Mutating an antibody Fv against the periplasmic mercury ion-binding protein

The binder covers a largely helical surface on the periplasmic mercury ion-binding protein from Pseudomonadota. One helix presents a cluster of lysines alongside an isoleucine and a serine. A second ends in an asparagine and an alanine, and loops leaving both helices border the site.

Target sequence: MKQLFLTTMLAIGVAAAQAAPQTVTLDVPGMTCAACPITVKKAISKVEGVNKVDVSYEKRQAVVTFDDAKATVQKLTQATENAGYPSTVKR

Starting Fv: VH: QVQLVQSGAEVKKPGASVKVSCKAFGYTLTNSVIHWVRQAPGQGLEWVGWILMRDGDTRYAQKFQGRVTMTRDTSISTAYMELSRLRSDDTAVYYCAREGAGGRPILFDYWGQGTMVTVSS VL: DIQMTQSPSSVSASVGDRVTIACQASQSISSFLNWYQQRPGKAPQLLIYKASSLQSGVPSRFSGSGSGTDFTLTINSLQPEDFATYYCQQVRSNPITFGGGTKLEIK

A model of the two together, with the target as the first chain:
């Protein structure tokens, strides 16, 4: 006697919790030259997980958008420090 | 396991251009900075410039400004350096080198094997 | 531009000797100085970064010291594979610049 198994595939739409991009502002007071922002942007852009870097010479700041599953604020500040431009998190 | 492989030796006449390639293996070049350094025969090392692979930003040493162009093709993990209006004192081995991974101090941890460029009449 | 003056330009030494190589910057570079070894016909290889940190895989007989403008590479108990040319490199500011090199030759 063959049993008919009706398997109902319940498609549970689990929205994977995606790591939302984080945005931080770094104060970089050592950017005292017109070429300094280029070096700071280079240093931050090498960090895995960085999506966008906007550096303001006028404000002495870098605005960084990053994937917090891959990068941390500590890696960002370490990167600028290791390039000769110590930074601190604004706020 | 990271390896940088450069294009082969070139012989050029004065006034010509040369384009050297640097292909990365065993590593995704997207977050990398690639430097170019040259060494004339029997001489020391001279920095030419760098390229940021993600967006193509470049910085050149002043003596090469206007004659050097650095480009990349991220789809094939390759950086390029083109030097124009060649003269005999451009004869050198040209190296590509990777700047250390993000968060590390600035250093060149992997170098290509070098490309000899000879400029002679 | 920051000039790097390296001395001596060459040195002859025997296996087992201790050798020091000096590098001087034209202005303070803090500790943003690297050392490279170049064997004949080969690309340079990183030895020391940030003045005194040993690169992975580099033997402990190599050491670096200094900050500001004056830096030293020391090789204790030279081995046959250490006969090469050595370069310092400042990475404090663009343009990146190298010392003129020190050729270490077998006596």
């Amino acid at each position: 006697m063959k049993q008919l198994f009706l398997t109902t595939m319940l498609a549970i739409g689990v929205a994977a919790a995606q790591a939302a991009p984080q945005t931080v502002t770094l104060d970089v007071p050592g950017m005292t030259c017109a070429a300094c922002p280029i070096t700071v942007k280079k240093a931050i852009s090498k960090v895995e997980g960085v999506n966008k870097v906007d550096v303001s010479y006028e404000k002495r700041q870098a605005v960084v958008t990053f994937d917090d599953a891959k990068a941390t604020v500590q890696k960002l500040t370490q990167a600028t420090e290791n390039a000769g431009y110590p930074s601190t998190v604004k706020r | 396991q990271v390896q940088l492989v450069q294009s082969g030796a070139e012989v050029k006449k004065p006034g010509a251009s040369v384009k050297v390639s640097c292909k990365a293996f065993g590593y995704t070049l997207t977050n990398s900075v690639i430097h170019w350094v040259r060494q004339a025969p029997g001489q020391g090392l001279e920095w030419v410039g760098w390229i940021l692979m993600r967006d193509g930003d470049t910085r050149y040493a002043q003596k090469f400004q206007g004659r050097v162009t650095m480009t990349r093709d991220t789809s094939i993990s390759t950086a390029y350096m083109e030097l124009s209006r060649l003269r005999s004192d451009d004869t050198a081995v040209y190296y590509c080198a990777r700047e250390g991974a993000g968060g590390r101090p600035i250093l060149f941890d992997y170098w290509g094997q070098g490309t000899m460029v000879t400029v002679s009449s | 531009d920051i000039q790097m003056t390296q001395s001596p330009s060459s040195v002859s030494a025997s296996v087992g000797d201790r050798v020091t190589i000096a590098c001087q910057a034209s202005q303070s570079i803090s500790s943003f100085l690297n050392w490279y070894q170049q064997r004949p016909g080969k690309a340079p290889q990183l030895l020391i970064y940030k003045a005194s940190s040993l690169q992975s895989g580099v033997p402990s007989r190599f050491s670096g010291s200094g900050s500001g403008t004056d830096f030293t590479l020391t090789i204790n108990s030279l081995q046959p594979e250490d006969f090469a040319t050595y370069y310092c490199q400042q990475v404090r500011s663009n343009p990146i610049t190298f010392g003129g090199g020190t050729k270490l030759e077998i006596k």

Nothing here is measured in a lab: the structures are predicted, and each effect is judged from a computed score for the interface. HC and LC mark the binder's heavy and light chains, and numbering is sequential along each chain. Each design is made from, and compared with, the best so far, called the reference.

In the starting model, HC D55 and HC D57 form salt bridges with target K41, and HC E99 with target K42 and K46. CDR-H3 and the LC meet the second helix around target N82 and A83.

With G to S at HC position 102, in CDR-H3, predicted affinity rises. The glycine only grazes target K46 and V47, whereas the serine rests against both and its backbone hydrogen bonds to target N82. Elsewhere, HC N31 reaches target E48, HC R54 bonds to the backbone of target S45, and HC E99 settles against target K42. HC W50 leaves target I38, and HC P105 and LC K50 let go of target N82. A small side chain plausibly fills a gap and steadies the loop. This design becomes the reference.

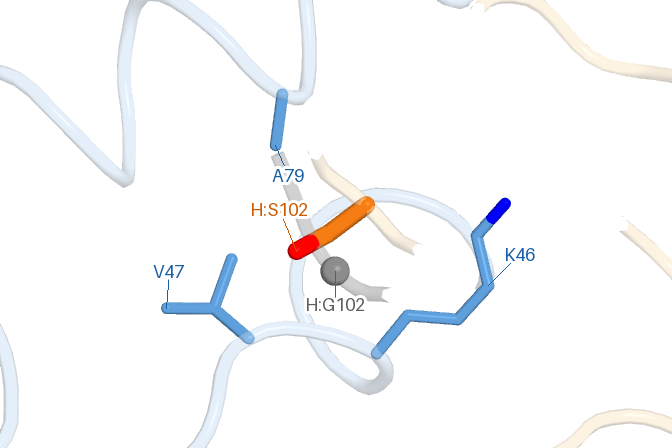
G to S at HC 102 beside target K46, V47 and A79, with the old residue gray, the new one orange and the target blue. Throughout, dashed lines are the polar contacts of just the one model drawn; the text goes by what most predictions agree on, which may be fewer bonds.

S to Y at LC position 93, in CDR-L3, leaves predicted binding about the same. The serine brushes target C33, A35 and T39. The tyrosine lies against C33, but neighboring LC N94 loses contact with target I38, so gain and loss may cancel. The reference keeps serine.

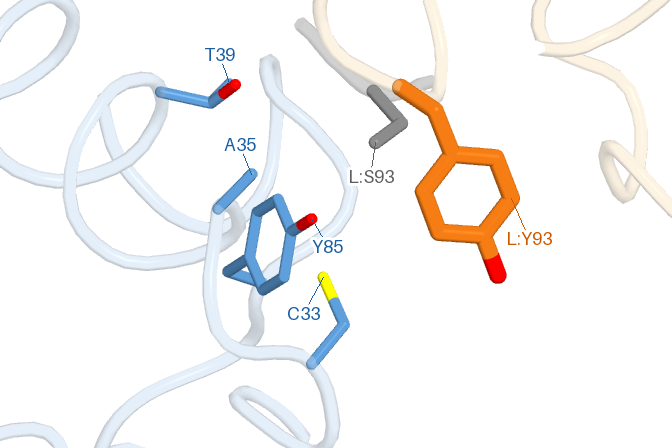
S to Y at LC 93, with target C33, A35, T39 and Y85.

The design with R to E at HC position 54, in CDR-H2, is a far poorer predicted binder. Arginine lies along target S45 and hydrogen bonds to the backbone of target S45 and V50. Glutamate cannot donate such bonds to carbonyl oxygens. It forms a salt bridge with target K42 instead, in a different pose, which suggests that matching the lysines' charge is no substitute for holding the backbone.

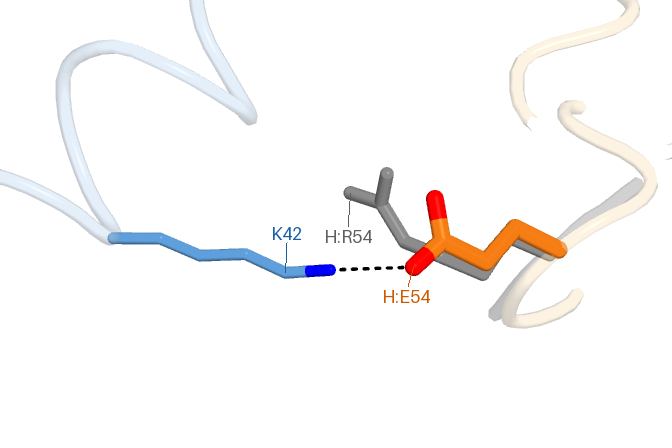
R to E at HC 54 near target K42, with the old binder laid onto the new pose.

Mutating R to A at HC position 54 makes predicted affinity fall sharply. Alanine has neither the reach nor the donors to bond with target S45 and V50, and the Fv is no longer placed reliably. Since a neutral residue fares badly as well as an acidic one, the likely problem in both is the loss of arginine's bonds.

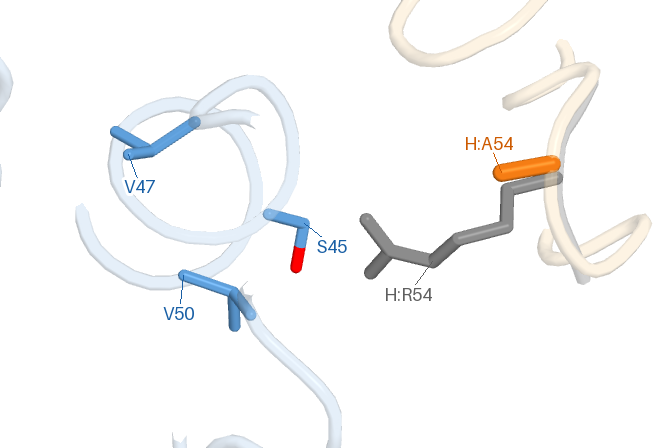
R to A at HC 54, laid onto the earlier design's pose, with target S45, V47 and V50.

For R to S at LC position 92, in CDR-L3, the predicted effect is strongly negative. The arginine leans on target Y85 and hydrogen bonds to it through both backbone and side chain. Serine is probably too short to maintain this hold on the loop after the second helix, though the resulting pose is too uncertain to interpret.

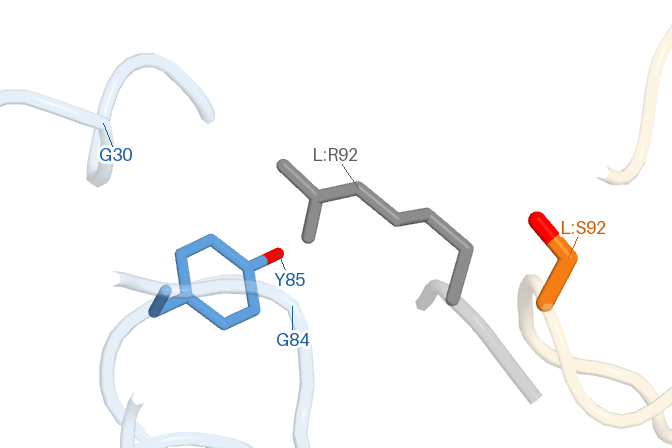
R to S at LC 92, with target G30, G84 and Y85.

N to Q at HC position 31, in CDR-H1, gives a design that is far inferior by the score. Asparagine sits against target K46 and E48, while glutamine keeps only E48. The extra methylene may push the amide out of a close fit beside the lysine, but so modest a contact change does not fully explain the size of the drop.

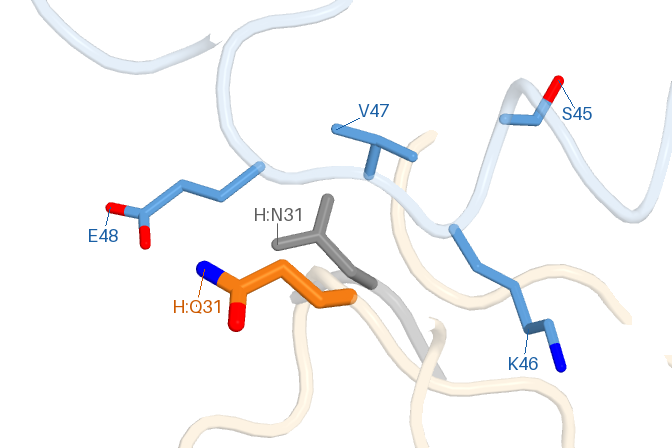
N to Q at HC 31, with target S45, K46, V47 and E48.

With S to F at HC position 102, the Fv is predicted to bind much worse. The serine nestles against target K46 and V47 with its backbone bonded to target N82, whereas phenylalanine yields no trustworthy arrangement of the complex. The space between the helices seems too small for an aromatic ring.

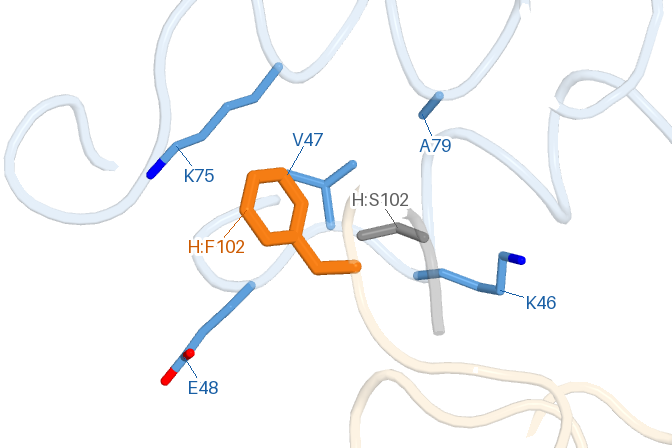
S to F at HC 102, with target K46, V47, E48, K75 and A79.

Changing R to Y at LC position 92 produces a much poorer predicted binder. An aromatic ring could in principle stack on target Y85, but no dependable pose emerges to replace the arginine's packing and hydrogen bonds. Taken with the serine result, this suggests that size alone is insufficient and that arginine's flexible reach and polar tip matter.

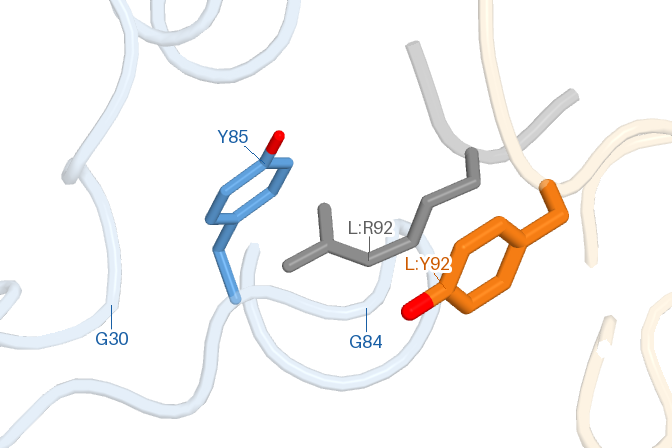
R to Y at LC 92, with target G30, G84 and Y85.

The mutation S to H at LC position 93 has a positive predicted effect. Serine makes only glancing contact with target C33, A35 and T39, and histidine has no persistent target contact. The change appears next door, where LC N94 gives up target I38 and gains a hydrogen bond to target T39, a gain not seen with tyrosine. The benefit may therefore be indirect, through the shape of CDR-L3. This design becomes the reference, carrying both HC S102 and LC H93.

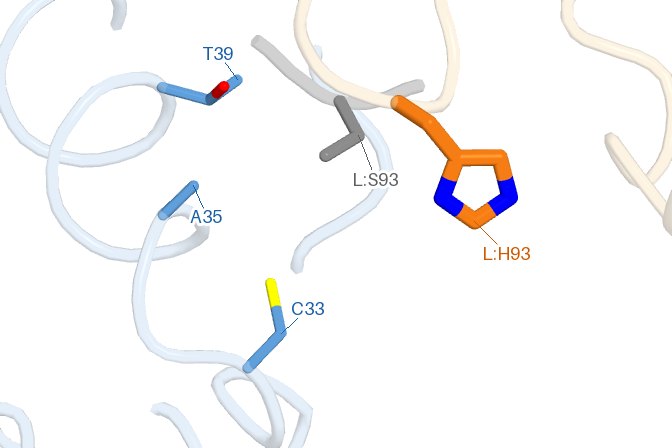
S to H at LC 93, with target C33, A35 and T39.

After E to D at HC position 99, in CDR-H3, predicted affinity falls steeply. Glutamate forms salt bridges with target K42 and K46 and also lies against K46. Aspartate keeps the charge, yet the Fv's placement becomes uncertain. One methylene shorter, it probably cannot reach both lysines.

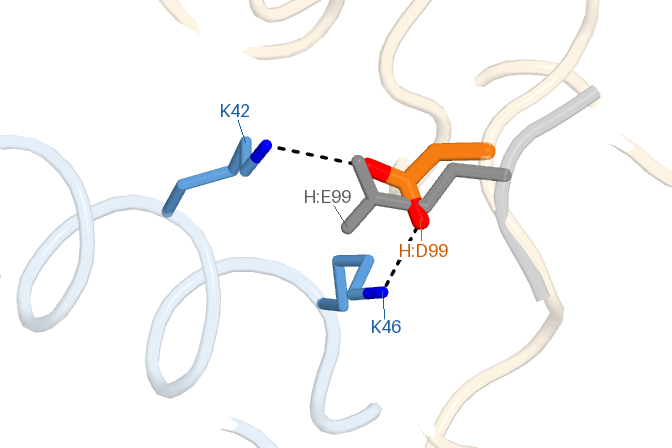
E to D at HC 99, with target K42 and K46.

The design carrying N to R at HC position 31 is predicted to bind worse. Arginine hydrogen bonds to the backbone of target S45, V47 and V50 and touches V47 and E48, while LC R92 gains contact with target G84. However, the asparagine's packing against target K46 disappears, and HC R54 loses its bond to the target S45 backbone. The two HC arginines may compete for the same carbonyls. Both glutamine and arginine forfeit K46, hinting that this contact matters.

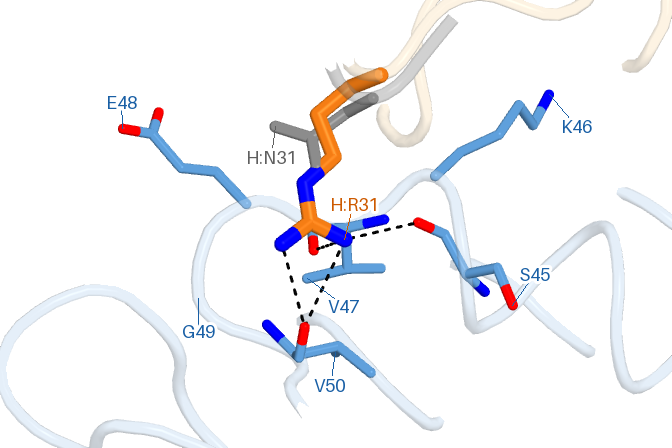
N to R at HC 31, with target residues S45 through V50.

V to Y at HC position 33, in CDR-H1, is inferior by the score. Like valine, tyrosine rests on target K42 and K46, and it adds a hydrogen bond to the K42 backbone. Meanwhile HC L52 and HC R54 stop packing against target S45, and HC R54 loses its bond to target V50. The larger ring appears to lift CDR-H2 away from the end of the helix.

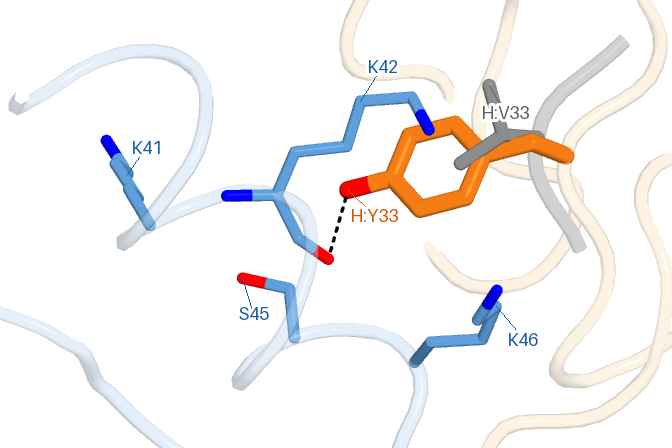
V to Y at HC 33, with target K41, K42, S45 and K46.

For G to K at HC position 103, in CDR-H3, the predicted effect is large and negative. The glycine backbone hydrogen bonds to target N82. In the altered pose, lysine instead bonds to target T32 and G84 and lies against G84 and Y85. The original loop placement may depend on glycine's flexibility or its lack of a side chain.

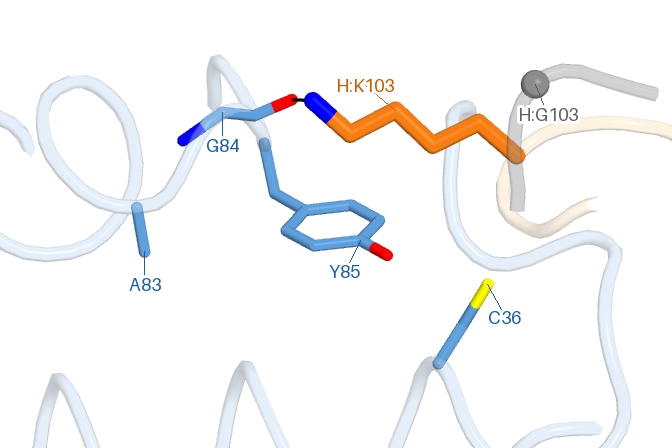
G to K at HC 103 near target C36, A83, G84 and Y85, with the old binder laid onto the new pose.

Mutating S to V at HC position 102 gives a poorer predicted binder. Valine still meets target K46 and V47 and also reaches target A79, but the backbone bond to target N82 is gone. Its branched side chain may shift the loop. Serine thus looks like a balance, filling more space than glycine without the crowding of valine or phenylalanine.

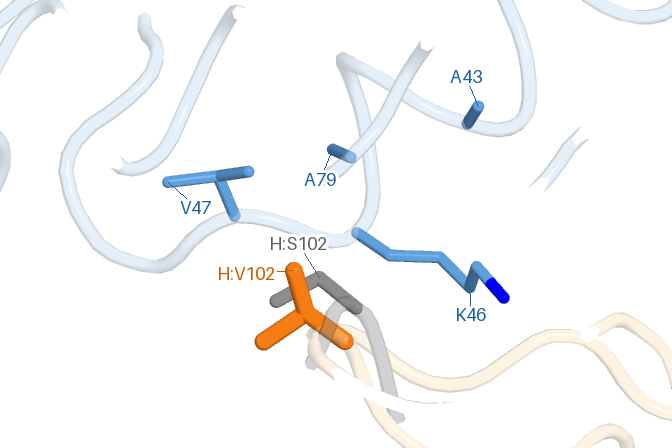
S to V at HC 102, with target A43, K46, V47 and A79.

With V to I at LC position 91, in CDR-L3, predicted affinity falls. Neither residue stays in touch with the target, so the contacts do not explain the result. The added bulk might disturb packing within the Fv.

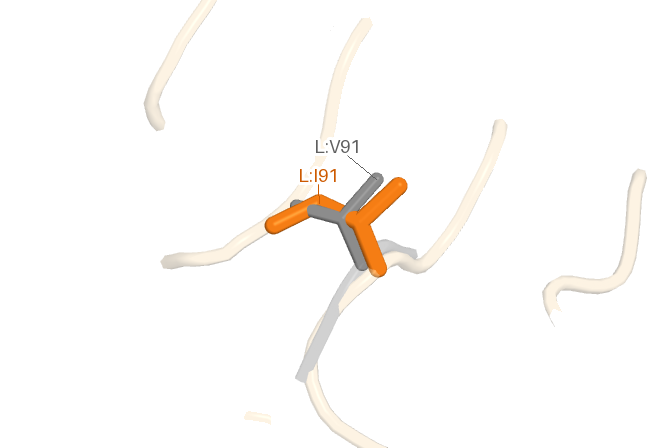
V to I at LC 91, with no target residue close enough to be drawn.

P to D at HC position 105, in CDR-H3, yields a design predicted to bind far worse. Proline only skims target N82. Aspartate hydrogen bonds to target Y57 and forms a salt bridge with target R60, both outside the original site, as the Fv adopts another pose. Proline's value probably lies in constraining the loop.

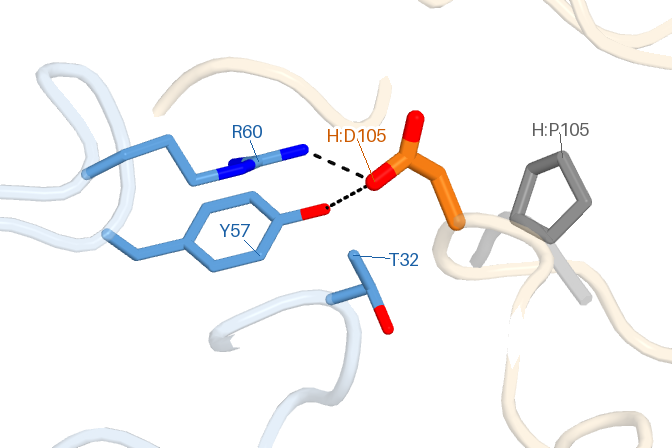
P to D at HC 105 near target T32, Y57 and R60, with the old binder laid onto the new pose.

The best design combines G to S at HC position 102 with S to H at LC position 93. It is a far better predicted binder than the start, and its interface is modelled with confidence.

Final Fv: VH: QVQLVQSGAEVKKPGASVKVSCKAFGYTLTNSVIHWVRQAPGQGLEWVGWILMRDGDTRYAQKFQGRVTMTRDTSISTAYMELSRLRSDDTAVYYCAREGASGRPILFDYWGQGTMVTVSS VL: DIQMTQSPSSVSASVGDRVTIACQASQSISSFLNWYQQRPGKAPQLLIYKASSLQSGVPSRFSGSGSGTDFTLTINSLQPEDFATYYCQQVRHNPITFGGGTKLEIK

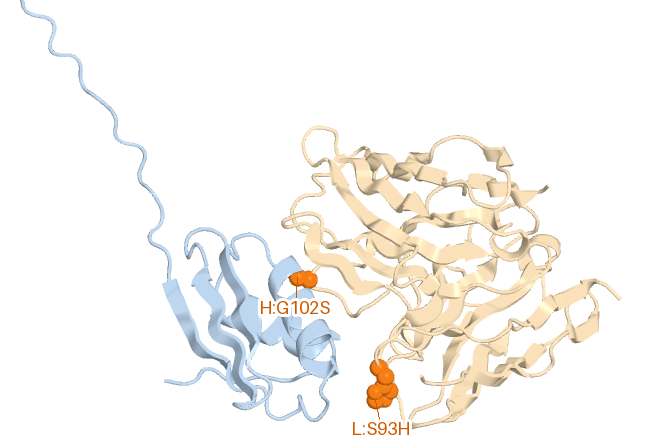
The final complex, with the target pale blue, the binder pale orange, and HC S102 and LC H93 as orange spheres.

The predictions favor a binder that meets the lysine-rich helix with well-placed acids: glutamate at HC 99 for target K42 and K46, accompanied in the model by HC D57 at target K41. They favor arginine at HC 54 to hold the backbone of target S45 and V50, and arginine at LC 92 to hold target Y85. Around target K46 they prefer compact side chains, namely asparagine at HC 31, valine at HC 33 and serine at HC 102. Glycine at HC 103, proline at HC 105, valine at LC 91 and histidine at LC 93 are also favored, perhaps for loop shape.

By the same predictions, the changes to avoid are shortening the central glutamate, replacing either arginine, crowding target K46 and adding charge at HC 103 or 105. A new hydrogen bond or salt bridge is not expected to help when it displaces these anchoring contacts.